Researcher: The binder covers a patch of helices, loops and a little strand on the fructose-like phosphotransferase system subunit EIIA from Lactobacillaceae.

The target sequence is MTLFDKNHLIMNLDATNQDEVMGDLAQLAYDQGITTDKDQLKKDLLDREKESTTGFGNGVSIPHTKSDVVEEASVFFARGKNDVEWNSLDSKPVNTWVSLMIPTDQSDVHLKLLAQLSRQLMHQDFIDILKNGDEEQVYEAISNIVNV

The starting design, a 63-residue minibinder, is MSKYERRAMKYYNQFLKHFNRFISDGGMPDTEAFEKALKEIAKENGDITEEEAFDYFIEYRFR

Predicted complex (target, then binder):
Amino acid sequence: MTLFDKNHLIMNLDATNQDEVMGDLAQLAYDQGITTDKDQLKKDLLDREKESTTGFGNGVSIPHTKSDVVEEASVFFARGKNDVEWNSLDSKPVNTWVSLMIPTDQSDVHLKLLAQLSRQLMHQDFIDILKNGDEEQVYEAISNIVNV
Amino acid sequence: MSKYERRAMKYYNQFLKHFNRFISDGGMPDTEAFEKALKEIAKENGDITEEEAFDYFIEYRFR
């Protein structure tokens, strides 16, 4: 079982605002069988974002939620054509997303993944792969963190 | 507000102060500024390590 599959990547996202990004992430989770209720998953992502921004900085955000409609813990990646306002730590927009979608009863998995991803976001070479790497490079980089 | 949440908010506010100073005044790359902000929190407070400051930051901001 893998948290992050080759089908979990969007390399050229068209979205232009946060609402569209969250909708596209929820649609991907639906297409991959991770949820049967993409509308509720989108709402849960947006509701979590309202509590505090998930914009880490350097153009990267980590939208995440614990949700009753998530069947299995999953990680998704998106890189976009457009800069999107996310109220990030460095006050810059984001165009790259690593999203964590966790079943409500797996809080320990949730915190562990958040910490592992966030520690890697402190390394510029990891950021550079997420923003500029090809699909295989991105898949390998994230997979090495989350598919232990 | 719990004792844990009050401590987390304190360290988070200290983090933002140092981080913003390093990226604004120092011209420091984000990743370096992040690491140095955690080091300043550990120096500034005798009761916390860099690793603990990071854990508080993650849990407070991204819980």

Modeller: All the structures and outcomes here are computed predictions, and none is a laboratory measurement.

Researcher: The first round is F19->M/F54->I/R61->Y. Binder F19 rests on target L89 and D90, and F54 on target S118, R119 and M122. Binder R61 touches target L89 and makes backbone hydrogen bonds with R48, S52 and T53. Is binding impaired?

Modeller: Yes, it is predicted to be impaired, and no reliable pose emerges. With the substitutions made together, none can be singled out.

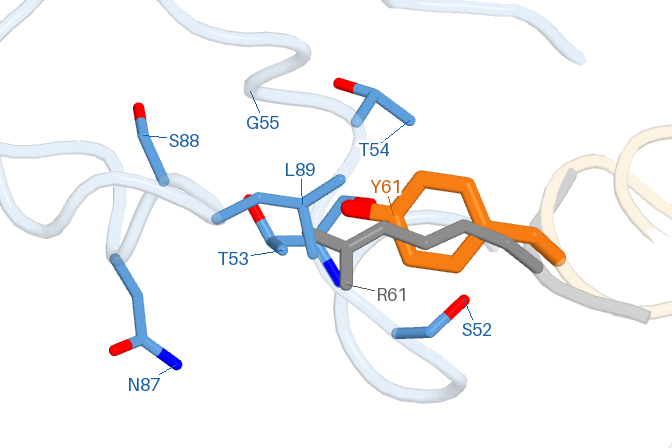
R61->Y near target S52, T53 and L89, with the old side chain gray, the new one orange and target residues blue. Here and below, any dashes link polar atoms that lie close in one sampled model; the discussion ignores those that don't recur across predictions.

Researcher: In E59->D/F62->D, binder E59 only grazes target L111. Binder F62, in the terminal loop, lies against target T54, F56, I62, H64 and L114, with a backbone hydrogen bond to H64. Should this bind worse than the running best?

Modeller: Yes, it should bind worse, and its placement is uncertain. A carboxylate probably suits that largely nonpolar pocket poorly, though E59->D may contribute.

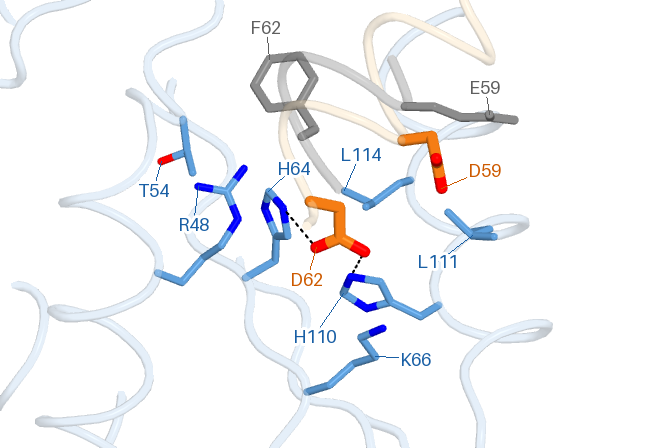
F62->D and E59->D near target T54, H64, L111 and L114.

Researcher: How does F54->N, replacing the third-helix ring that covers target S118, R119 and M122, affect the binder?

Modeller: It probably underperforms the running best, with no dependable pose. A small polar amide likely cannot replace the ring's broad contact with methionine and the arginine stem.

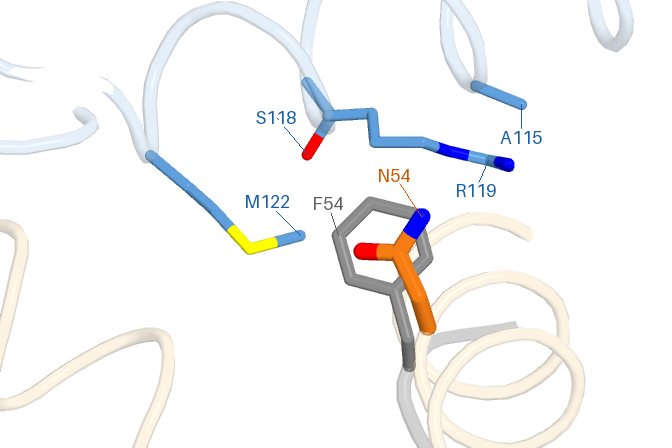
F54->N near target S118, R119 and M122.

Researcher: Is binding impaired by R61->E, at the third-helix residue bonded to target R48, S52 and T53?

Modeller: Yes, predicted binding suffers, and the binder has no clear placement. A negative charge may sit badly beside the target's backbone carbonyls.

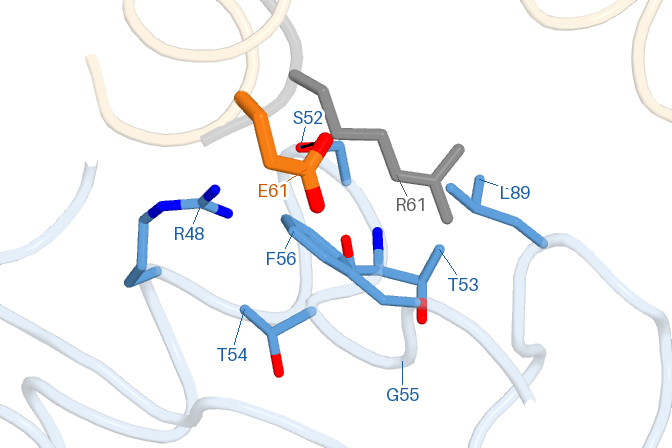
R61->E near target R48, S52, T53 and L89.

Researcher: Binder F34, on the second helix, leans on target F56 and M122. Should F34->L bind worse?

Modeller: No, it should bind about the same. Leucine reaches the same residues, so an aromatic ring seems unnecessary. The starting design remains the running best.

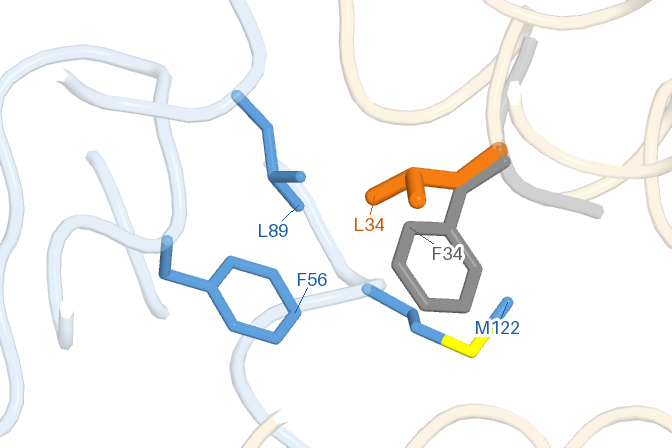
F34->L near target F56 and M122.

Researcher: Evaluate F34->K/E51->D/I58->V. Alongside F34, this changes the binder's third helix, where E51 brushes target R119 and I58 touches target S118.

Modeller: It probably outperforms the running best, and takes its place. Binder K34 still lies on target F56 and M122 and adds a hydrogen bond to the F56 backbone. Binder D51 gains a salt bridge and a backbone hydrogen bond with target R119, while V58 touches target L114 and S118. Elsewhere, binder I23 and D30 slip off target D90, and D30 loses its bond to target N58 but meets G57. The new polar links may explain the gain, though no substitution is isolated.

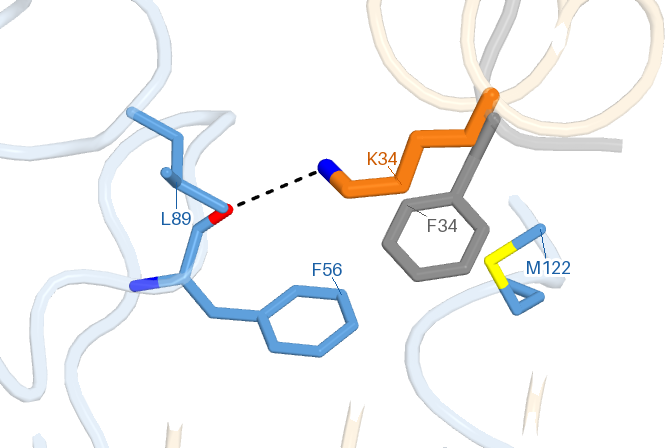
F34->K near target F56 and M122.

Researcher: Binder T31, on the second helix, now touches just target M122. Is binding impaired by T31->I?

Modeller: Not at all; it is predicted to be greatly enhanced, and this becomes the running best. Binder I31 spreads over target M122, H123 and Q124, and binder R61 settles against target S52. Isoleucine keeps threonine's branching but swaps the hydroxyl for more hydrocarbon, which likely suits the methionine.

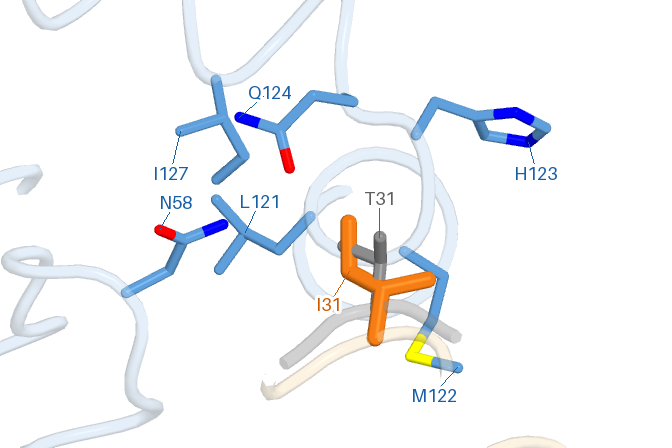
T31->I near target M122, H123 and Q124.

Researcher: Should F19->H, changing the first-helix ring on target L89 and D90, bind worse?

Modeller: No, about the same is expected, and it is not carried forward. Binder H19 keeps target L89 but loses D90, and binder D30 leaves target G57. A more polar ring apparently covers the leucine adequately.

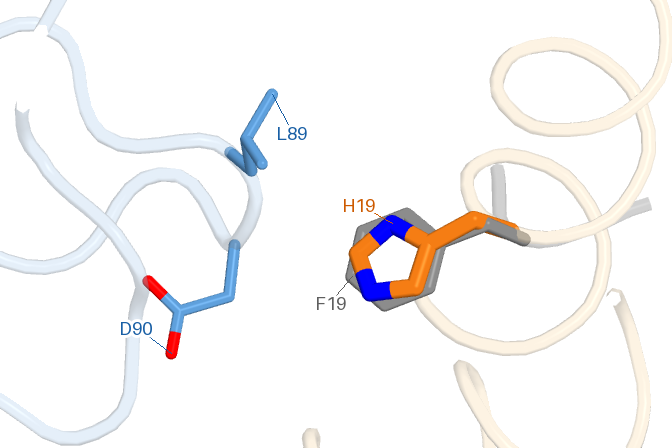
F19->H near target L89 and D90.

Researcher: What about K34->L/D51->E? Binder K34 bonds to target F56 and touches M122, and binder D51 pairs with target R119.

Modeller: It probably falls far below the running best, with no trustworthy pose. Leucine and glutamate were both tolerated here earlier, so the likely cost is giving up the newer polar links, in shares that are unknown.

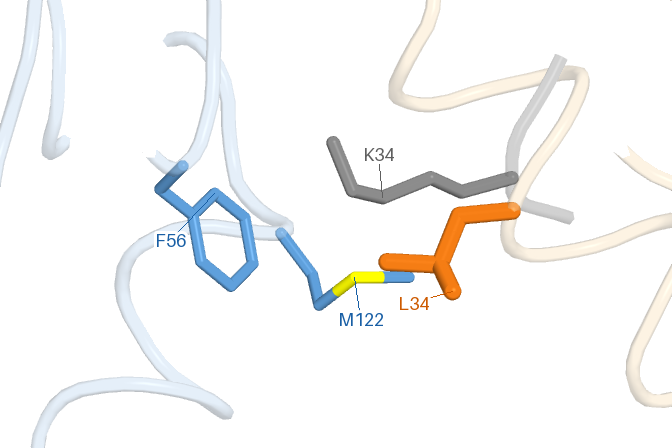
K34->L near target F56 and M122.

Researcher: F19->S/F54->D/F62->Q replaces the binder's rings on target L89, on target M122 and in the pocket by target F56. Is binding impaired?

Modeller: Yes, severely in the prediction, and no firm pose is found. Losing so much nonpolar surface is the likely cause, although the individual effects cannot be separated.

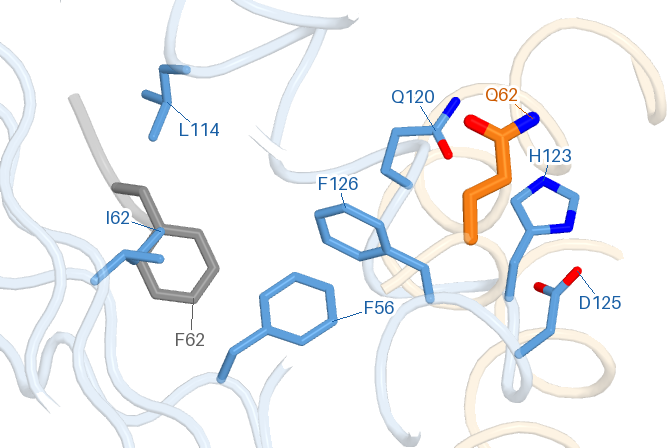
F62->Q, with the variant laid onto the earlier design's pose, shown with target F56, I62 and L114.

Researcher: Should K34->E, reversing the charge that lies by target F56 and M122, bind worse?

Modeller: Yes, it should bind far worse, and its position is unresolved. Glutamate cannot donate lysine's hydrogen bond, but neither could phenylalanine or leucine. I therefore suspect the negative charge itself, close to nonpolar side chains and a backbone carbonyl.

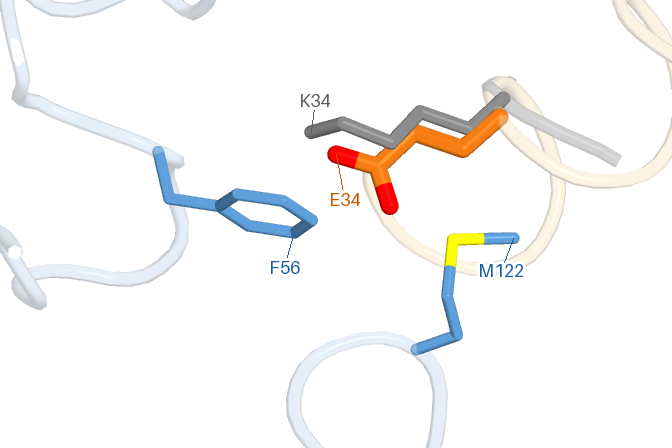
K34->E near target F56 and M122.

Researcher: Evaluate I31->Y/D51->E. Binder I31 covers target M122, H123 and Q124, and binder D51 holds target R119.

Modeller: It probably underperforms by a wide margin, without a credible pose. Tyrosine may be too bulky, or the longer acid may misalign the salt bridge. Both variants carrying D51->E fare badly, but each has another substitution too.

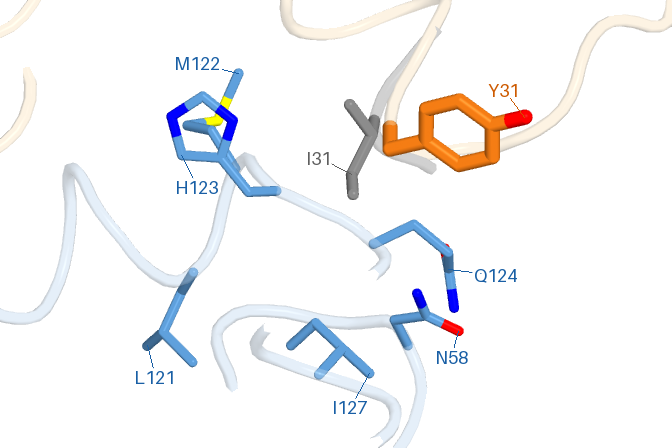
I31->Y near target M122, H123 and Q124.

Researcher: Binder R61 now makes backbone hydrogen bonds with target R48 and S52 and rests on S52 and L89. Is binding impaired by R61->Q?

Modeller: No, it is predicted to improve, giving a new running best. Binder Q61 keeps those bonds and the L89 contact, and restores a hydrogen bond to the target T53 backbone. A compact, neutral hydrogen-bond donor may fit this loop more easily than arginine.

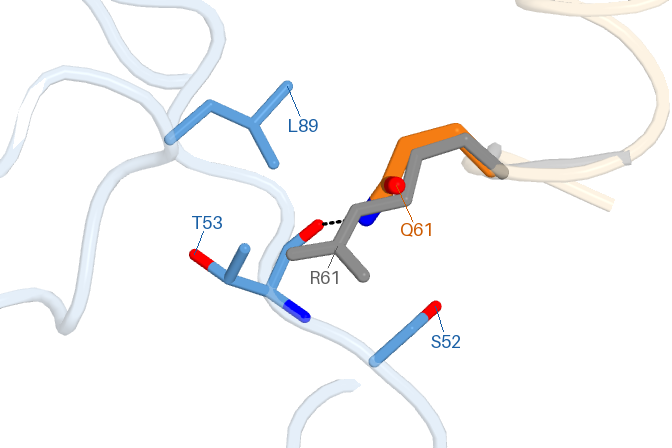
R61->Q near target S52, T53 and L89.

Researcher: In D30->H/I31->W/D55->E, binder D30 touches target G57 and sits near the like-charged target D90. Binder I31 lies on target M122, and binder D55 forms a salt bridge with target R119. Should this bind worse?

Modeller: Yes, far worse is expected, and no convincing pose appears. Tryptophan may crowd the site, as tyrosine might have, but the other substitutions could equally be responsible.

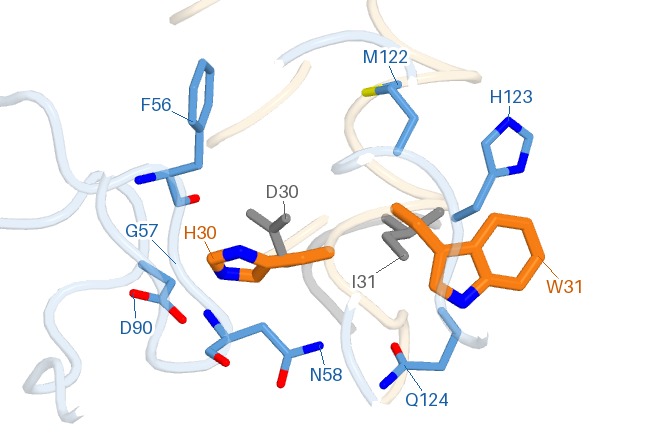
I31->W and D30->H near target G57, N58, D90 and M122.

Researcher: How does F19->Y/D30->N compare? Both binder residues lie near target D90, with F19 also on target L89 and D30 on target G57.

Modeller: It probably outperforms the running best, and is carried forward. Binder Y19 keeps target L89 and hydrogen-bonds to the D90 backbone. Binder N30 touches target G57, N58 and D90 and bonds to N58, while binder I31 loses target H123. Removing repulsion between aspartates and adding a hydroxyl are both plausible reasons.

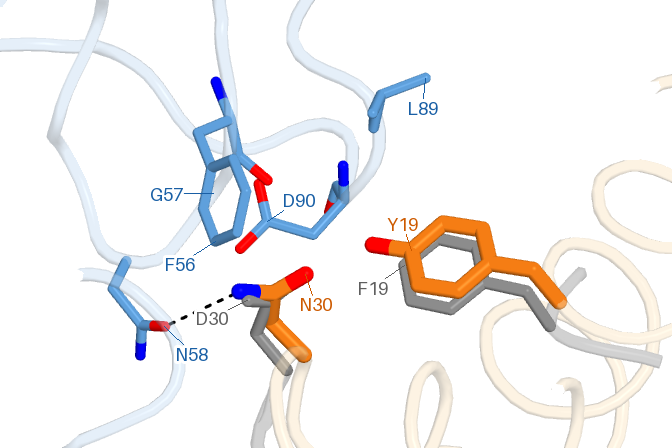
D30->N and F19->Y near target N58, L89 and D90.

Researcher: Binder I23, on the first helix, is back against target D90. Is binding impaired by I23->L?

Modeller: No, it is predicted to be preserved. Leucine makes the same contact, so the branching seems to matter little. The running best keeps isoleucine.

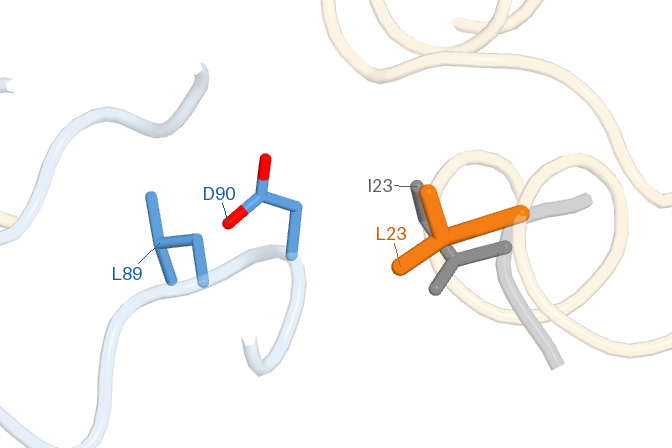
I23->L near target L89 and D90.

Researcher: Binder K39, on the second helix, has no lasting contact with the target. Should K39->A bind worse?

Modeller: No, it should bind about the same. Alanine makes no steady contact either, as expected away from the interface, and the running best is unchanged.

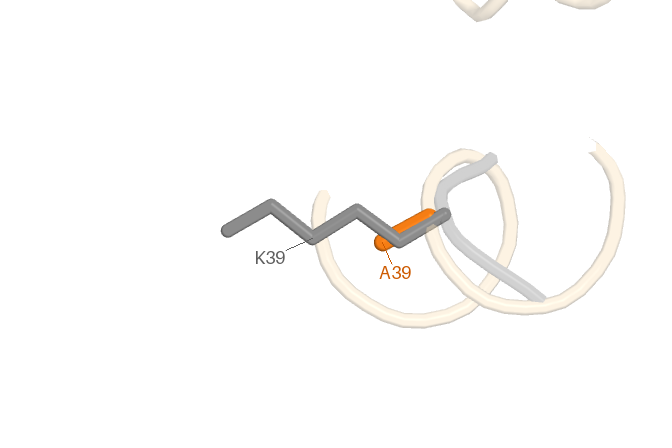
K39->A, with no target residue close enough to be drawn.

Researcher: Evaluate Y19->L/N20->H/Q61->M. Binder Y19 holds target L89 and D90, binder N20 skims target L89, and binder Q61 bonds to target R48, S52 and T53.

Modeller: It probably does far worse than the running best. Binder L19 hardly reaches target L89, and H20 has no steady partner. Binder M61 keeps its backbone bonds but touches target T53 without a hydrogen bond. Binder I23 leaves target D90, and binder N30 trades its target G57 contact and N58 bond for a bond to D90. The loss likely reflects this looser hold on the loops, with no single substitution clearly at fault.

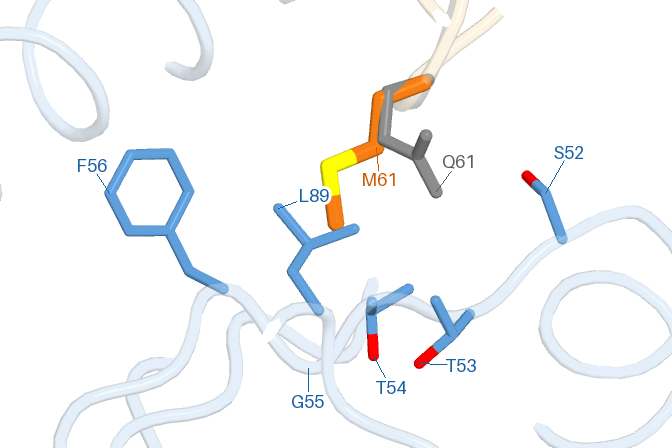
Q61->M near target S52, T53 and L89.

Researcher: Is binding impaired by Q61->E alone, at the amide bonded to the target T53 backbone?

Modeller: Yes, the predicted impairment is large. Binder E61 keeps its backbone bonds to target R48 and S52 and its L89 contact, but loses the T53 bond. The shape hardly changes, so swapping a donor for a negative charge is the likely cause, consistent with R61->E.

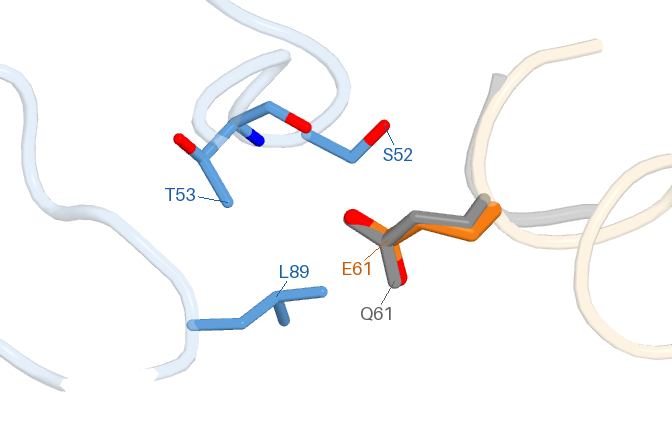
Q61->E near target S52, T53 and L89.

Researcher: Which design is best overall?

Modeller: The one carrying F19->Y/D30->N/T31->I/F34->K/E51->D/I58->V/R61->Q. It is predicted to bind far better than the start, with a confidently modelled interface.

Its sequence is MSKYERRAMKYYNQFLKHYNRFISDGGMPNIEAKEKALKEIAKENGDITEDEAFDYFVEYQFR

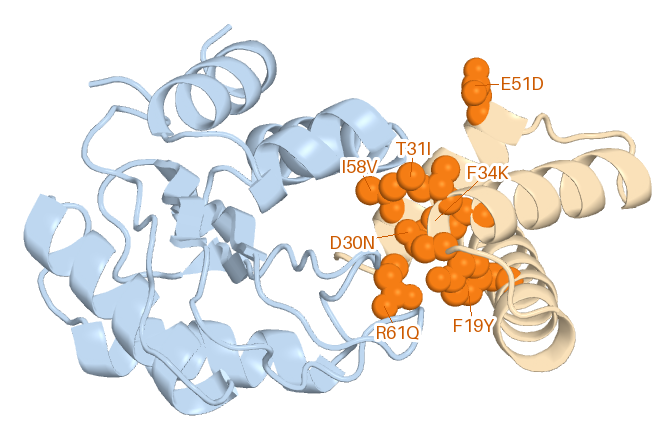
The final complex, with the target pale blue, the binder pale orange and side chains that differ from the start as orange spheres.

Researcher: What does this target want from a binder?

Modeller: The predictions favor nonpolar packing edged with well-placed hydrogen bonds. For packing, they favor binder F54 and I31 on target M122, F62 in the pocket by target F56 and L114, and a ring at binder position 19 on target L89. For polar links, they favor neutral Q61 at target T53, K34 at the target F56 backbone, N30 beside target N58 and D90, and aspartates at binder positions 51 and 55 facing target R119.

They disfavor acids at binder positions 34 and 61 and asparagine at 54, each seen in isolation. Polar replacements for F62, large rings at 31 and longer acids facing target R119 also look unfavorable, though only in combinations. Binder positions 23 and 39 tolerate the substitutions tried.